Scientist: The starting design is a 75-residue minibinder: ENFAIFRAVWNAMQAVEELEEDGLDDDEEFRPLRDAFESIAFTFLFGDDDDDEDEFAKSIEEVLEELKELKKKNQ

Its target is a DNA-binding MarR family transcriptional regulator from Anaerosolibacter: MEEIKTNIPEQLQYLLKKIHMNMRHAMMKEMDSSHLTMHQVFIMKMIKKHPETNLTTLCNHLSLAKSSLSLTVNRLVDEGYLQRIENKEDRRNIYFVLSDLGEKVFNEMREKNRELFSELVDGLSPEELVEIEAQLLKLNETIEKNMKD

A model of the two together, with the target as the first chain:
Amino acid sequence: MEEIKTNIPEQLQYLLKKIHMNMRHAMMKEMDSSHLTMHQVFIMKMIKKHPETNLTTLCNHLSLAKSSLSLTVNRLVDEGYLQRIENKEDRRNIYFVLSDLGEKVFNEMREKNRELFSELVDGLSPEELVEIEAQLLKLNETIEKNMKD
Amino acid sequence: ENFAIFRAVWNAMQAVEELEEDGLDDDEEFRPLRDAFESIAFTFLFGDDDDDEDEFAKSIEEVLEELKELKKKNQ
């Protein structure tokens, strides 16, 4: 005999968690289909945001042993997602860029992520989505007002 | 500053992997932490460039602190 859930705020927390889990699951399936790991996507985004930064500098900023980052970077080069660039004047100053394939795959994943929620809510009317947006905005503003800074 | 979010994500990713290697894949305290990390990290990694990096970094660091506590408890 299932009694009852009478605590609406608790039910809302559960629903928000469930929605996030569903979206994460959908995105994980897309990554698996592309044969990308979170480590690989992380490296690709970092290189894209910090162009022309050599491996030693990246390791220092992350407080990593060079061997750890080097393994993942070399794997991405071997798989064709990164290209190694050598400075002709200082061959120890090597940096990496996304290859054309790496750019394509990374941008496809970002586009899929951007479109994911739209696809998952197909079946709700525009009017329903506007109502949901209004209530989520109110919920978030209320939460922010009640949070300690 | 420019690397705080990347450092946070990397450190949390390592902490998650270490706990998985310790056999905690199904642990009832670990799984919510892994789920929280993955949700925040995916949002950052696949999102547009971002005014939100400091918030992502803070959120990841909070999860990392809980992962560290769970690691100590398991030692």

How does the binder sit?

Colleague: Its first helix lays Phe3, Phe6, Trp10 and Met13 along a largely hydrophobic target surface that includes Phe42, Met46 and Leu64. Its second helix sets Phe42, Leu45 and Phe46 against the target's Met31, Met38 and Val41, while acidic binder residues pair with the target's Arg24, Lys49 and Arg110. All structures and binding effects here are computed, not measured.

Scientist: Taking the best design so far as the parent, is there any binding penalty from Ala41Asn/Leu45Trp/Asp50Ala?

Colleague: Yes, a penalty is predicted. In the second helix, Trp45 keeps leucine's target partners, Val41, Phe42 and Lys45, and Asn41 still meets target Met38. However, binder Phe42 leaves Met38 and Gly47 loses its hydrogen bond to target Lys45, so the larger side chains may disturb their neighbours. Position 50 makes no lasting contact either way.

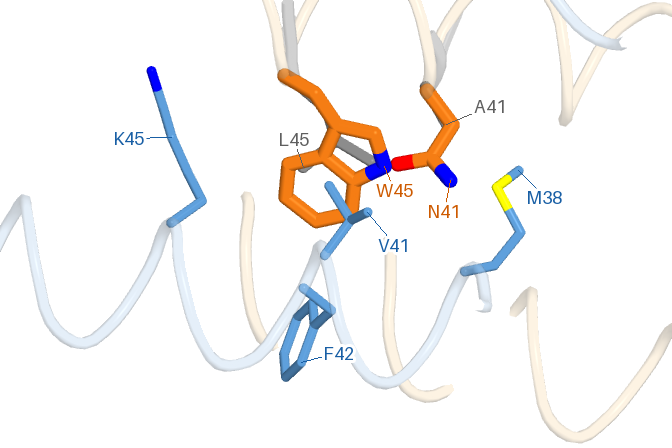
Leu45Trp and Ala41Asn by target Met38, Val41, Phe42 and Lys45, with old side chains gray, new ones orange and target residues blue. Each close-up shows one of several predicted models, with close polar atoms joined by dashes; the text follows the consensus of the predictions, so the two can differ.

Scientist: Evaluate Arg7Trp/Glu17Leu/Asp48Asn: better binder, worse binder, or equivalent?

Colleague: Worse, by prediction. Each replacement removes a polar link to the target: Arg7's hydrogen bond to the His61 backbone, Glu17's to His39, and Asp48's salt bridge with Arg110. Binder Asp49 takes over that bridge, apparently without making up the difference.

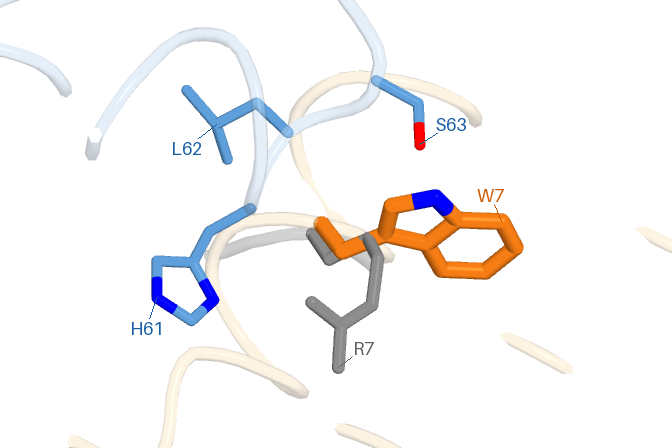
Arg7Trp beside target His61, Leu62 and Ser63.

Scientist: Is complex formation favoured or disfavoured by Phe6Tyr/Arg7Leu/Asp49Leu?

Colleague: Strongly disfavoured in the model. Tyr6 stays on target Phe42 but lets go of Lys45 and Lys49. Leu7 reaches target Leu62, yet its side chain cannot hydrogen-bond to His61. Leu49 also removes a negative charge from a loop near basic target residues.

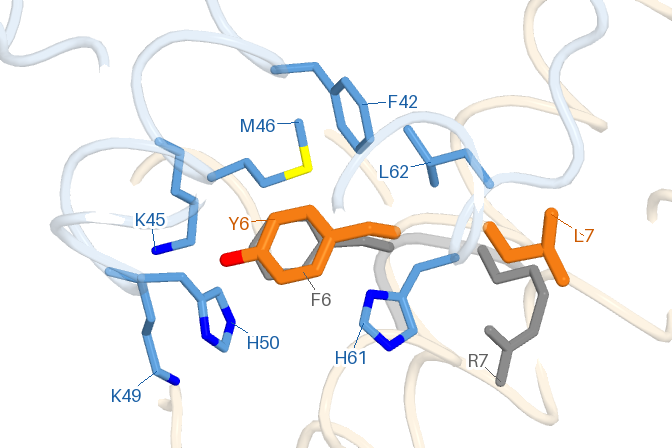
Phe6Tyr and Arg7Leu among target Phe42, Lys45, Lys49, His61 and Leu62.

Scientist: Is Phe37His/Ser39Gly/Gly47Ala expected to bind less well than the parent?

Colleague: Yes, weaker binding is predicted. The more polar His37 only grazes target Met38, where phenylalanine rested, and Ala47 loses the loop's backbone hydrogen bond to target Arg110. Position 39 has little contact either way, though glycine could loosen the helix.

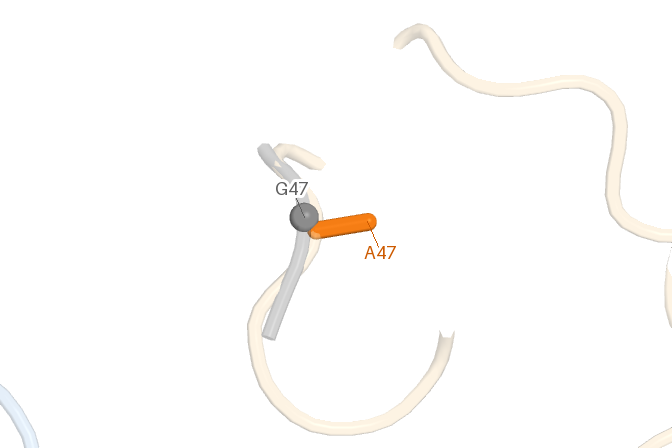
Gly47Ala, with no target residue near enough to draw.

Scientist: Is Phe6Gln/Gln14Asn/Phe44Trp worth synthesizing, if predicted affinity is my guide?

Colleague: Probably not; predicted binding is about unchanged. Gln6 holds target Phe42 and Met46 but gives up Lys45, Lys49 and His50. Asn14 preserves the hydrogen bond to target His39, although Glu17's disappears. Trp44 newly reaches target Phe42, which may offset the losses.

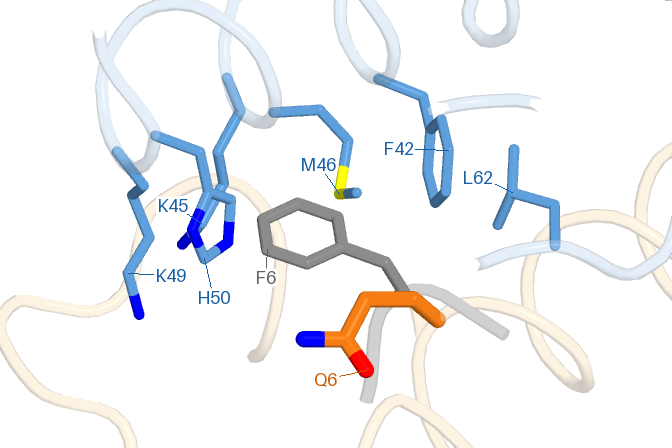
Phe6Gln by target Phe42, Lys45, Met46, Lys49 and His50.

Scientist: Does Arg7Met/Glu17Tyr/Phe46Asn carry a binding penalty?

Colleague: Yes, a large predicted one. Phe46, at the end of the second helix, fills a target pocket lined by Met27, Met31, Val41 and Met109. Small, polar asparagine trades that burial for a hydrogen bond to target Asn113. The bonds from binder positions 7 and 17 also go, and the binder shifts on the target.

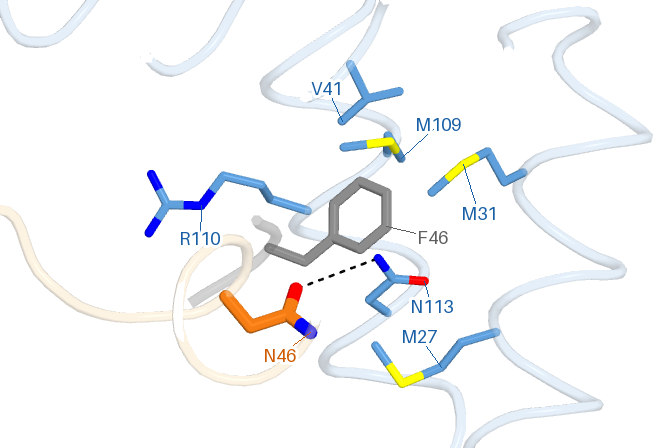
Phe46Asn among target Met27, Met31, Val41, Met109 and Asn113.

Scientist: How does Phe37Tyr/Glu38Asp/Phe44Pro rate: better, worse, or equivalent?

Colleague: A far worse binder, as modelled. Asp38 keeps the salt bridge with target Arg24, but both it and Tyr37 retreat from target Met38. Proline lacks the amide hydrogen a helix needs, so Pro44 may distort this stretch. Consistent with that, neighbouring Leu45 loses target Val41 and Lys45.

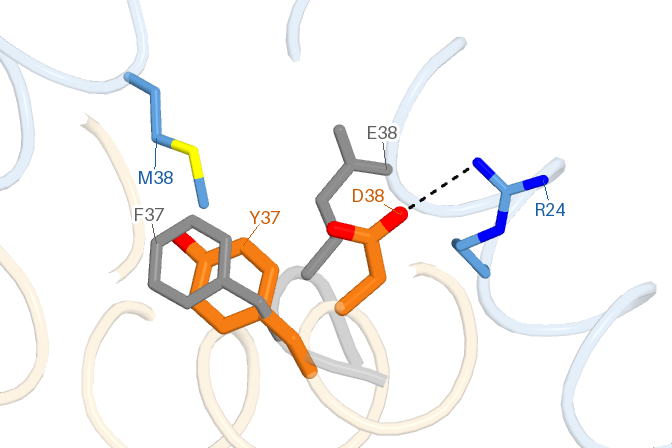
Glu38Asp and Phe37Tyr near target Arg24 and Met38.

Scientist: Does Phe6Lys/Asp48Ser/Asp50Lys favour or disfavour the complex?

Colleague: It is predicted to disfavour it heavily. Lys6 retains only target Met46 and brings a positive charge close to target Lys49, while Ser48 forfeits the Arg110 salt bridge. Lys50 has no stable partner. All three make the binder less negative, probably a poor match for this basic surface.

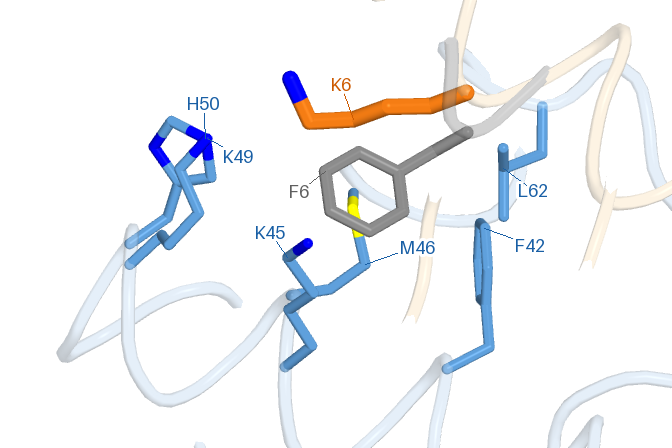
Phe6Lys near target Phe42, Met46 and Lys49.

Scientist: Is weaker binding predicted for Asn2Gln/Phe3Tyr/Glu38Pro?

Colleague: Yes, much weaker binding is expected. Gln2 gains target His50, but Tyr3 loses target Met46 and Leu58, perhaps because its hydroxyl suits that greasy spot poorly. Pro38 drops the salt bridge with target Arg24 and may kink the second helix.

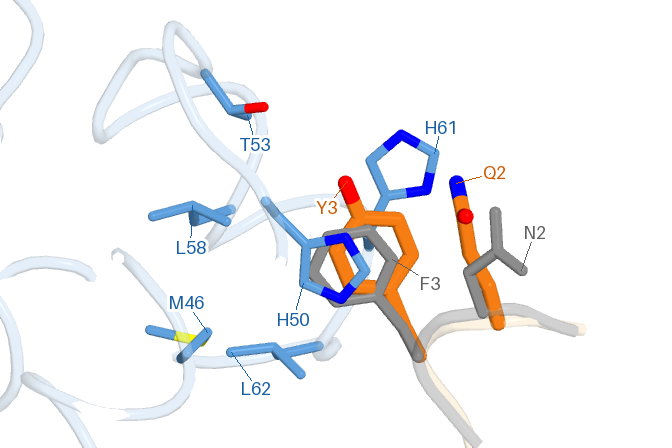
Phe3Tyr and Asn2Gln by target Met46, His50, Leu58 and His61.

Scientist: Would Phe3Trp/Ala36Glu/Ser39Val be worth making, going by its predicted affinity?

Colleague: Likely yes; it is predicted to bind better and becomes the parent. Trp3 offers a broader ring to the same target residues, Met46, His50, Leu58 and His61. Val39 settles against target Arg24 and Met27, where serine made scant contact, while Glu36 just brushes Arg24. Added nonpolar contact is a plausible cause, though no single replacement can be credited.

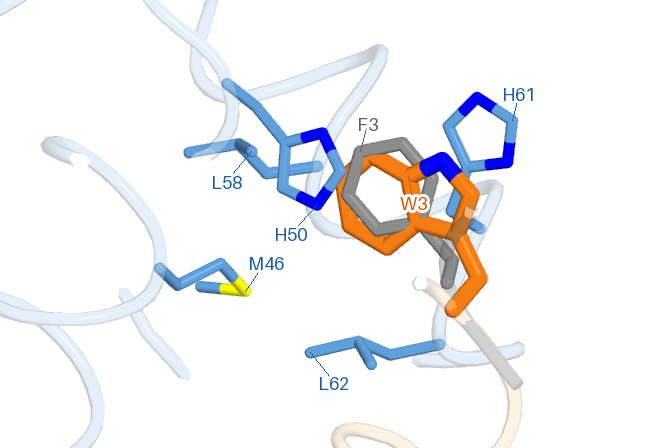
Phe3Trp among target Met46, His50, Leu58 and His61.

Scientist: Any cost to binding from Pro32Asp/Asp54Pro/Lys68Glu?

Colleague: Yes, the model shows a cost. Pro32 only skims target Arg24, and none of the new residues engages the target, positions 54 and 68 being in the third helix. Binder Gly47 loses its bond to target Lys45, but the contacts otherwise explain little.

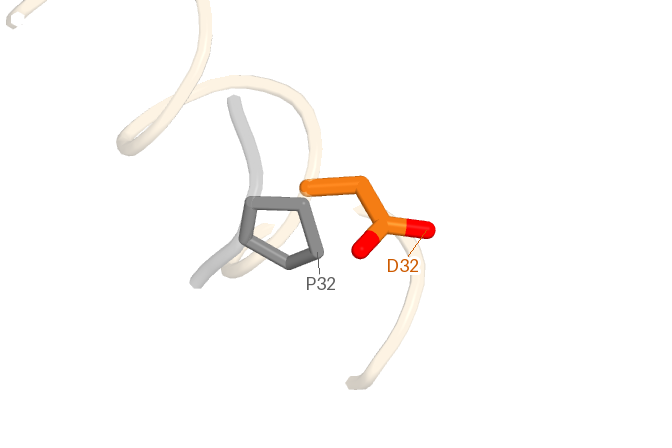
Pro32Asp, with no target residue within drawing range.

Scientist: Evaluate Trp3Phe/Glu17Arg/Leu45Gln: better, worse, or equivalent?

Colleague: Far worse, the prediction says. The smaller ring at position 3 loses target Met46, and Arg17 abandons target His39. Gln45 slips off target Lys45 and puts a polar amide against the target's Val41 and Phe42, which probably suit leucine better.

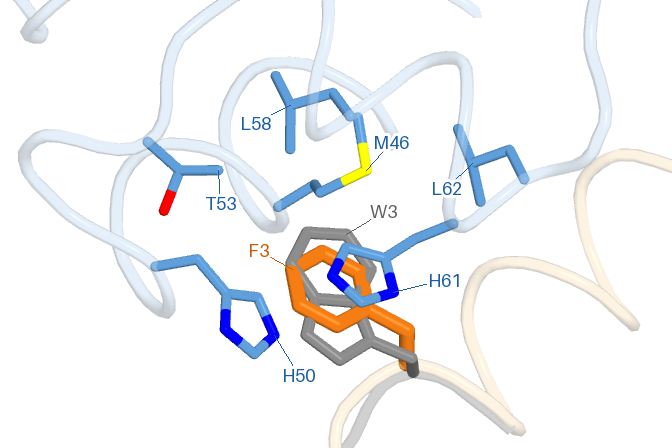
Trp3Phe beside target Met46, His50, Leu58 and His61.

Scientist: Is complex formation favoured or disfavoured by Glu38Ala/Phe42Met/Phe46Leu?

Colleague: Favoured in the model, so this candidate becomes the parent. Ala38 moves from target Met38 to Met28 and Met31, and flexible Met42 exchanges target Met27 for Val41. Leu46 gives up target Met31 and Val41, keeps Phe106 and Met109, and adds a backbone hydrogen bond to Arg110. Binder Glu36 now bonds with target His20 and Arg24. Together, these slimmer side chains may let the helix seat better.

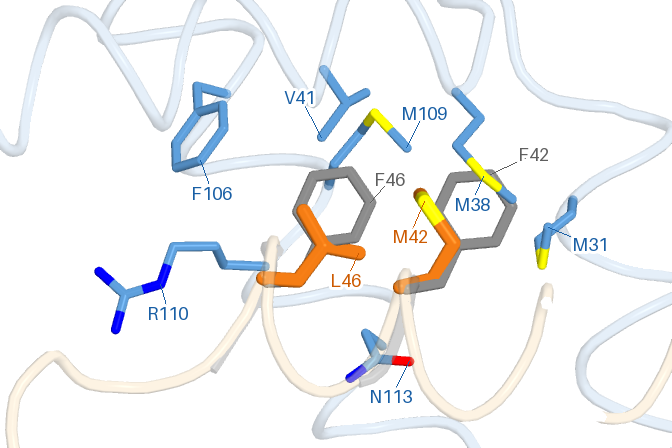
Phe46Leu and Phe42Met among target Met31, Val41, Phe106, Met109 and Arg110.

Scientist: Is Phe6Met/Leu45Glu/Glu53Asp expected to bind less well than this parent?

Colleague: Yes, far weaker binding is predicted. Met6 loses target Lys45 and Lys49, and the shorter Asp53 misses the salt bridge to Lys49. Glu45 sets a charge against target Val41 and Phe42, where shedding water is likely to be costly.

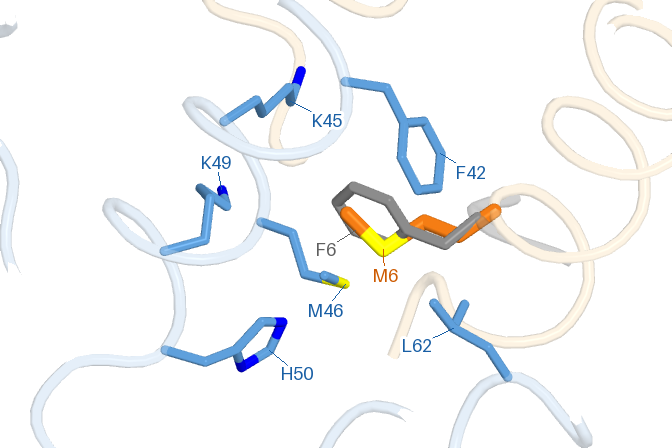
Phe6Met by target Phe42, Lys45, Met46 and Lys49.

Scientist: Is Asn2Asp/Trp10Tyr/Thr43Asn worth synthesizing for a tighter complex?

Colleague: Probably not; computed binding is about the same. Tyr10 loses target His39 and Leu69 but still covers Phe42 and Leu64, so a smaller aromatic may suffice. Binder positions 2 and 43 have little or no contact before or after.

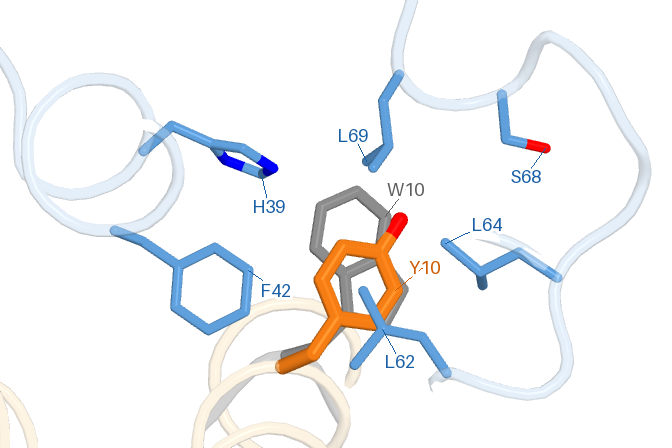
Trp10Tyr among target His39, Phe42, Leu64 and Leu69.

Scientist: Any binding penalty from Pro32Glu/Glu36Asn/Glu53Asp?

Colleague: None predicted, and no bonus either. Asn36 loses target His20 and reduces the Arg24 salt bridge to a hydrogen bond, but Glu32 supplies a new bridge to that arginine. Asp53 does reach target Lys49 here, so its shorter length need not be harmful.

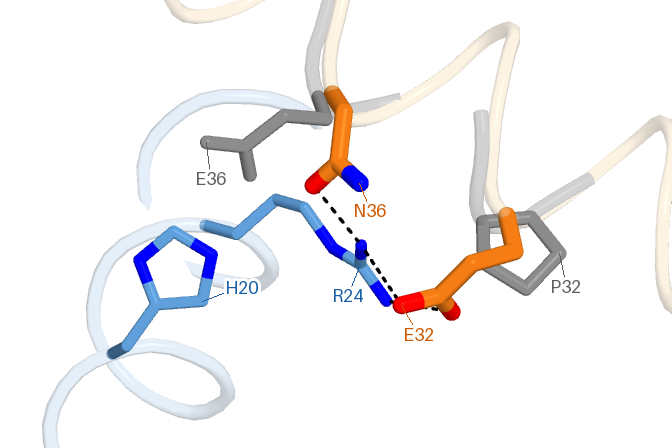
Glu36Asn and Pro32Glu near target His20 and Arg24.

Scientist: Is Trp3Thr/Phe6Leu/Thr43Phe a better, worse or equivalent binder?

Colleague: Worse, as computed. Thr3 loses target Met46, His50 and Leu58, and Leu6 loses target Lys45, Met46 and Lys49. Both turn to target Leu62, while binder Arg7 loses that leucine and its bond to His61. Phe43 finds no partner. Shrinking both rings probably leaves this patch poorly covered.

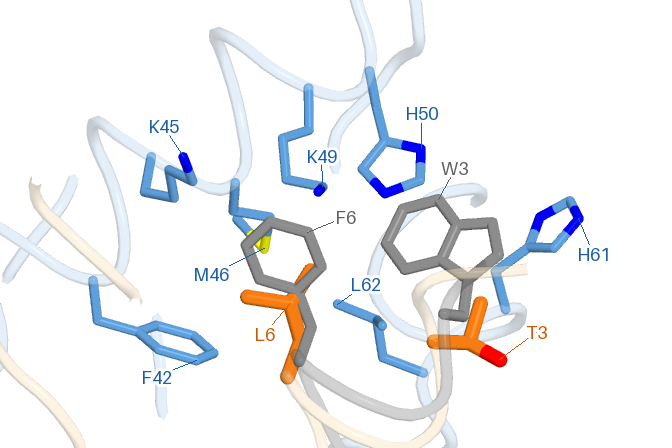
Phe6Leu and Trp3Thr by target Phe42, Met46, His50, His61 and Leu62.

Scientist: Does Pro32Ser/Ala38Arg/Val39Ala favour or disfavour complex formation?

Colleague: Neither; it looks unaffected in the model. Arg38 keeps target Met28 and Met31 and adds Met38, presumably through its long aliphatic stem. That may balance Ala39's fainter contact with target Arg24 and Met27. Ser32 stays marginal, like the proline.

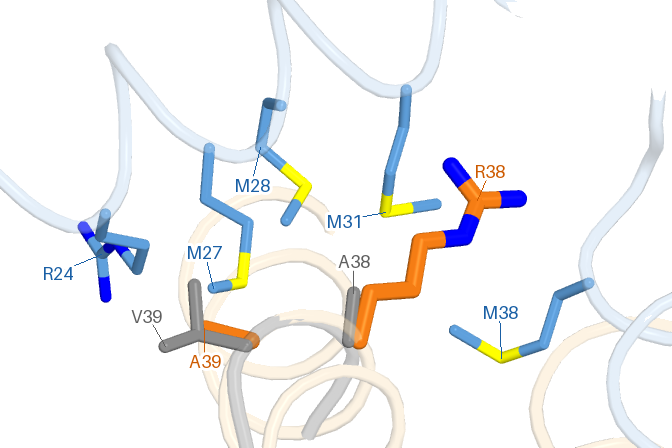
Ala38Arg and Val39Ala near target Arg24, Met27, Met28, Met31 and Met38.

Scientist: Would you expect Glu1Gln/Glu36Phe/Ala38Asp to bind less well than the parent?

Colleague: No, comparable binding is expected. Gln1 loses a hydrogen bond to target His50, and Phe36 swaps its polar links for a ring against target His20. Asp38 takes up the salt bridge with target Arg24, which again seems to accept an acid from another position.

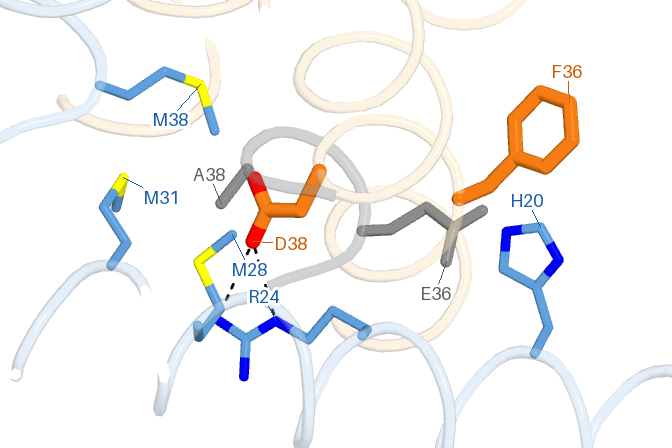
Ala38Asp and Glu36Phe by target His20, Arg24, Met28 and Met38.

Scientist: Which design comes out best overall?

Colleague: The one combining Phe3Trp/Ala36Glu/Ser39Val with Glu38Ala/Phe42Met/Phe46Leu. It is predicted to bind better than the start, with a confidently modelled interface: ENWAIFRAVWNAMQAVEELEEDGLDDDEEFRPLRDEFAVIAMTFLLGDDDDDEDEFAKSIEEVLEELKELKKKNQ

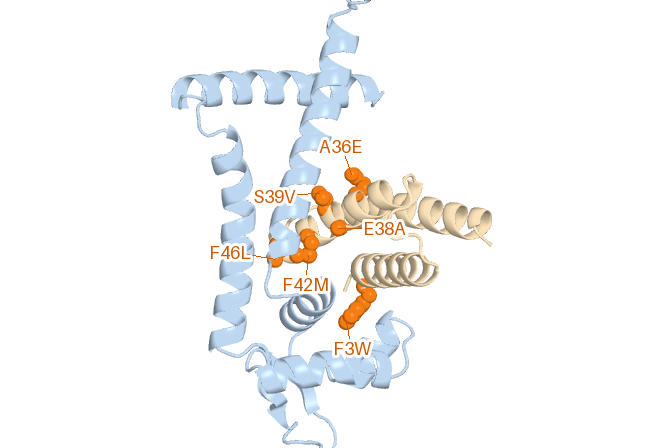
The final complex, with the target pale blue, the binder pale orange and side chains that differ from the start as orange spheres.

Scientist: So what does this target want from a binder?

Colleague: The predictions favour two hydrophobic helical faces edged with acids, though replacements come in groups, so individual preferences are inferred. On the binder's first helix, they favour tryptophan at 3 by target Met46 and Leu58, an aromatic at 10, and Met13 alongside on target Phe42. Phenylalanine is the safest choice at 6, although one glutamine candidate holds level. Arg7 is worth keeping for its bond to target His61. So is Glu17, since every candidate replacing it fares worse, even though its bond to target His39 does not persist.

On the second helix, they favour Phe37, Met42, Leu45 and Leu46 against the target's methionine-rich surface and Val41. Gly47 and acids at 48, 49 and 53 suit the target's Lys45, Lys49, Arg110 and Arg114. Target Arg24 accepts an acid from binder position 32, 36 or 38, and that region tolerates considerable variety.

The predictions argue against prolines within the binder's helices, polar side chains at 45 or 46, extra bulk at 45, and a positive charge facing the target's lysines.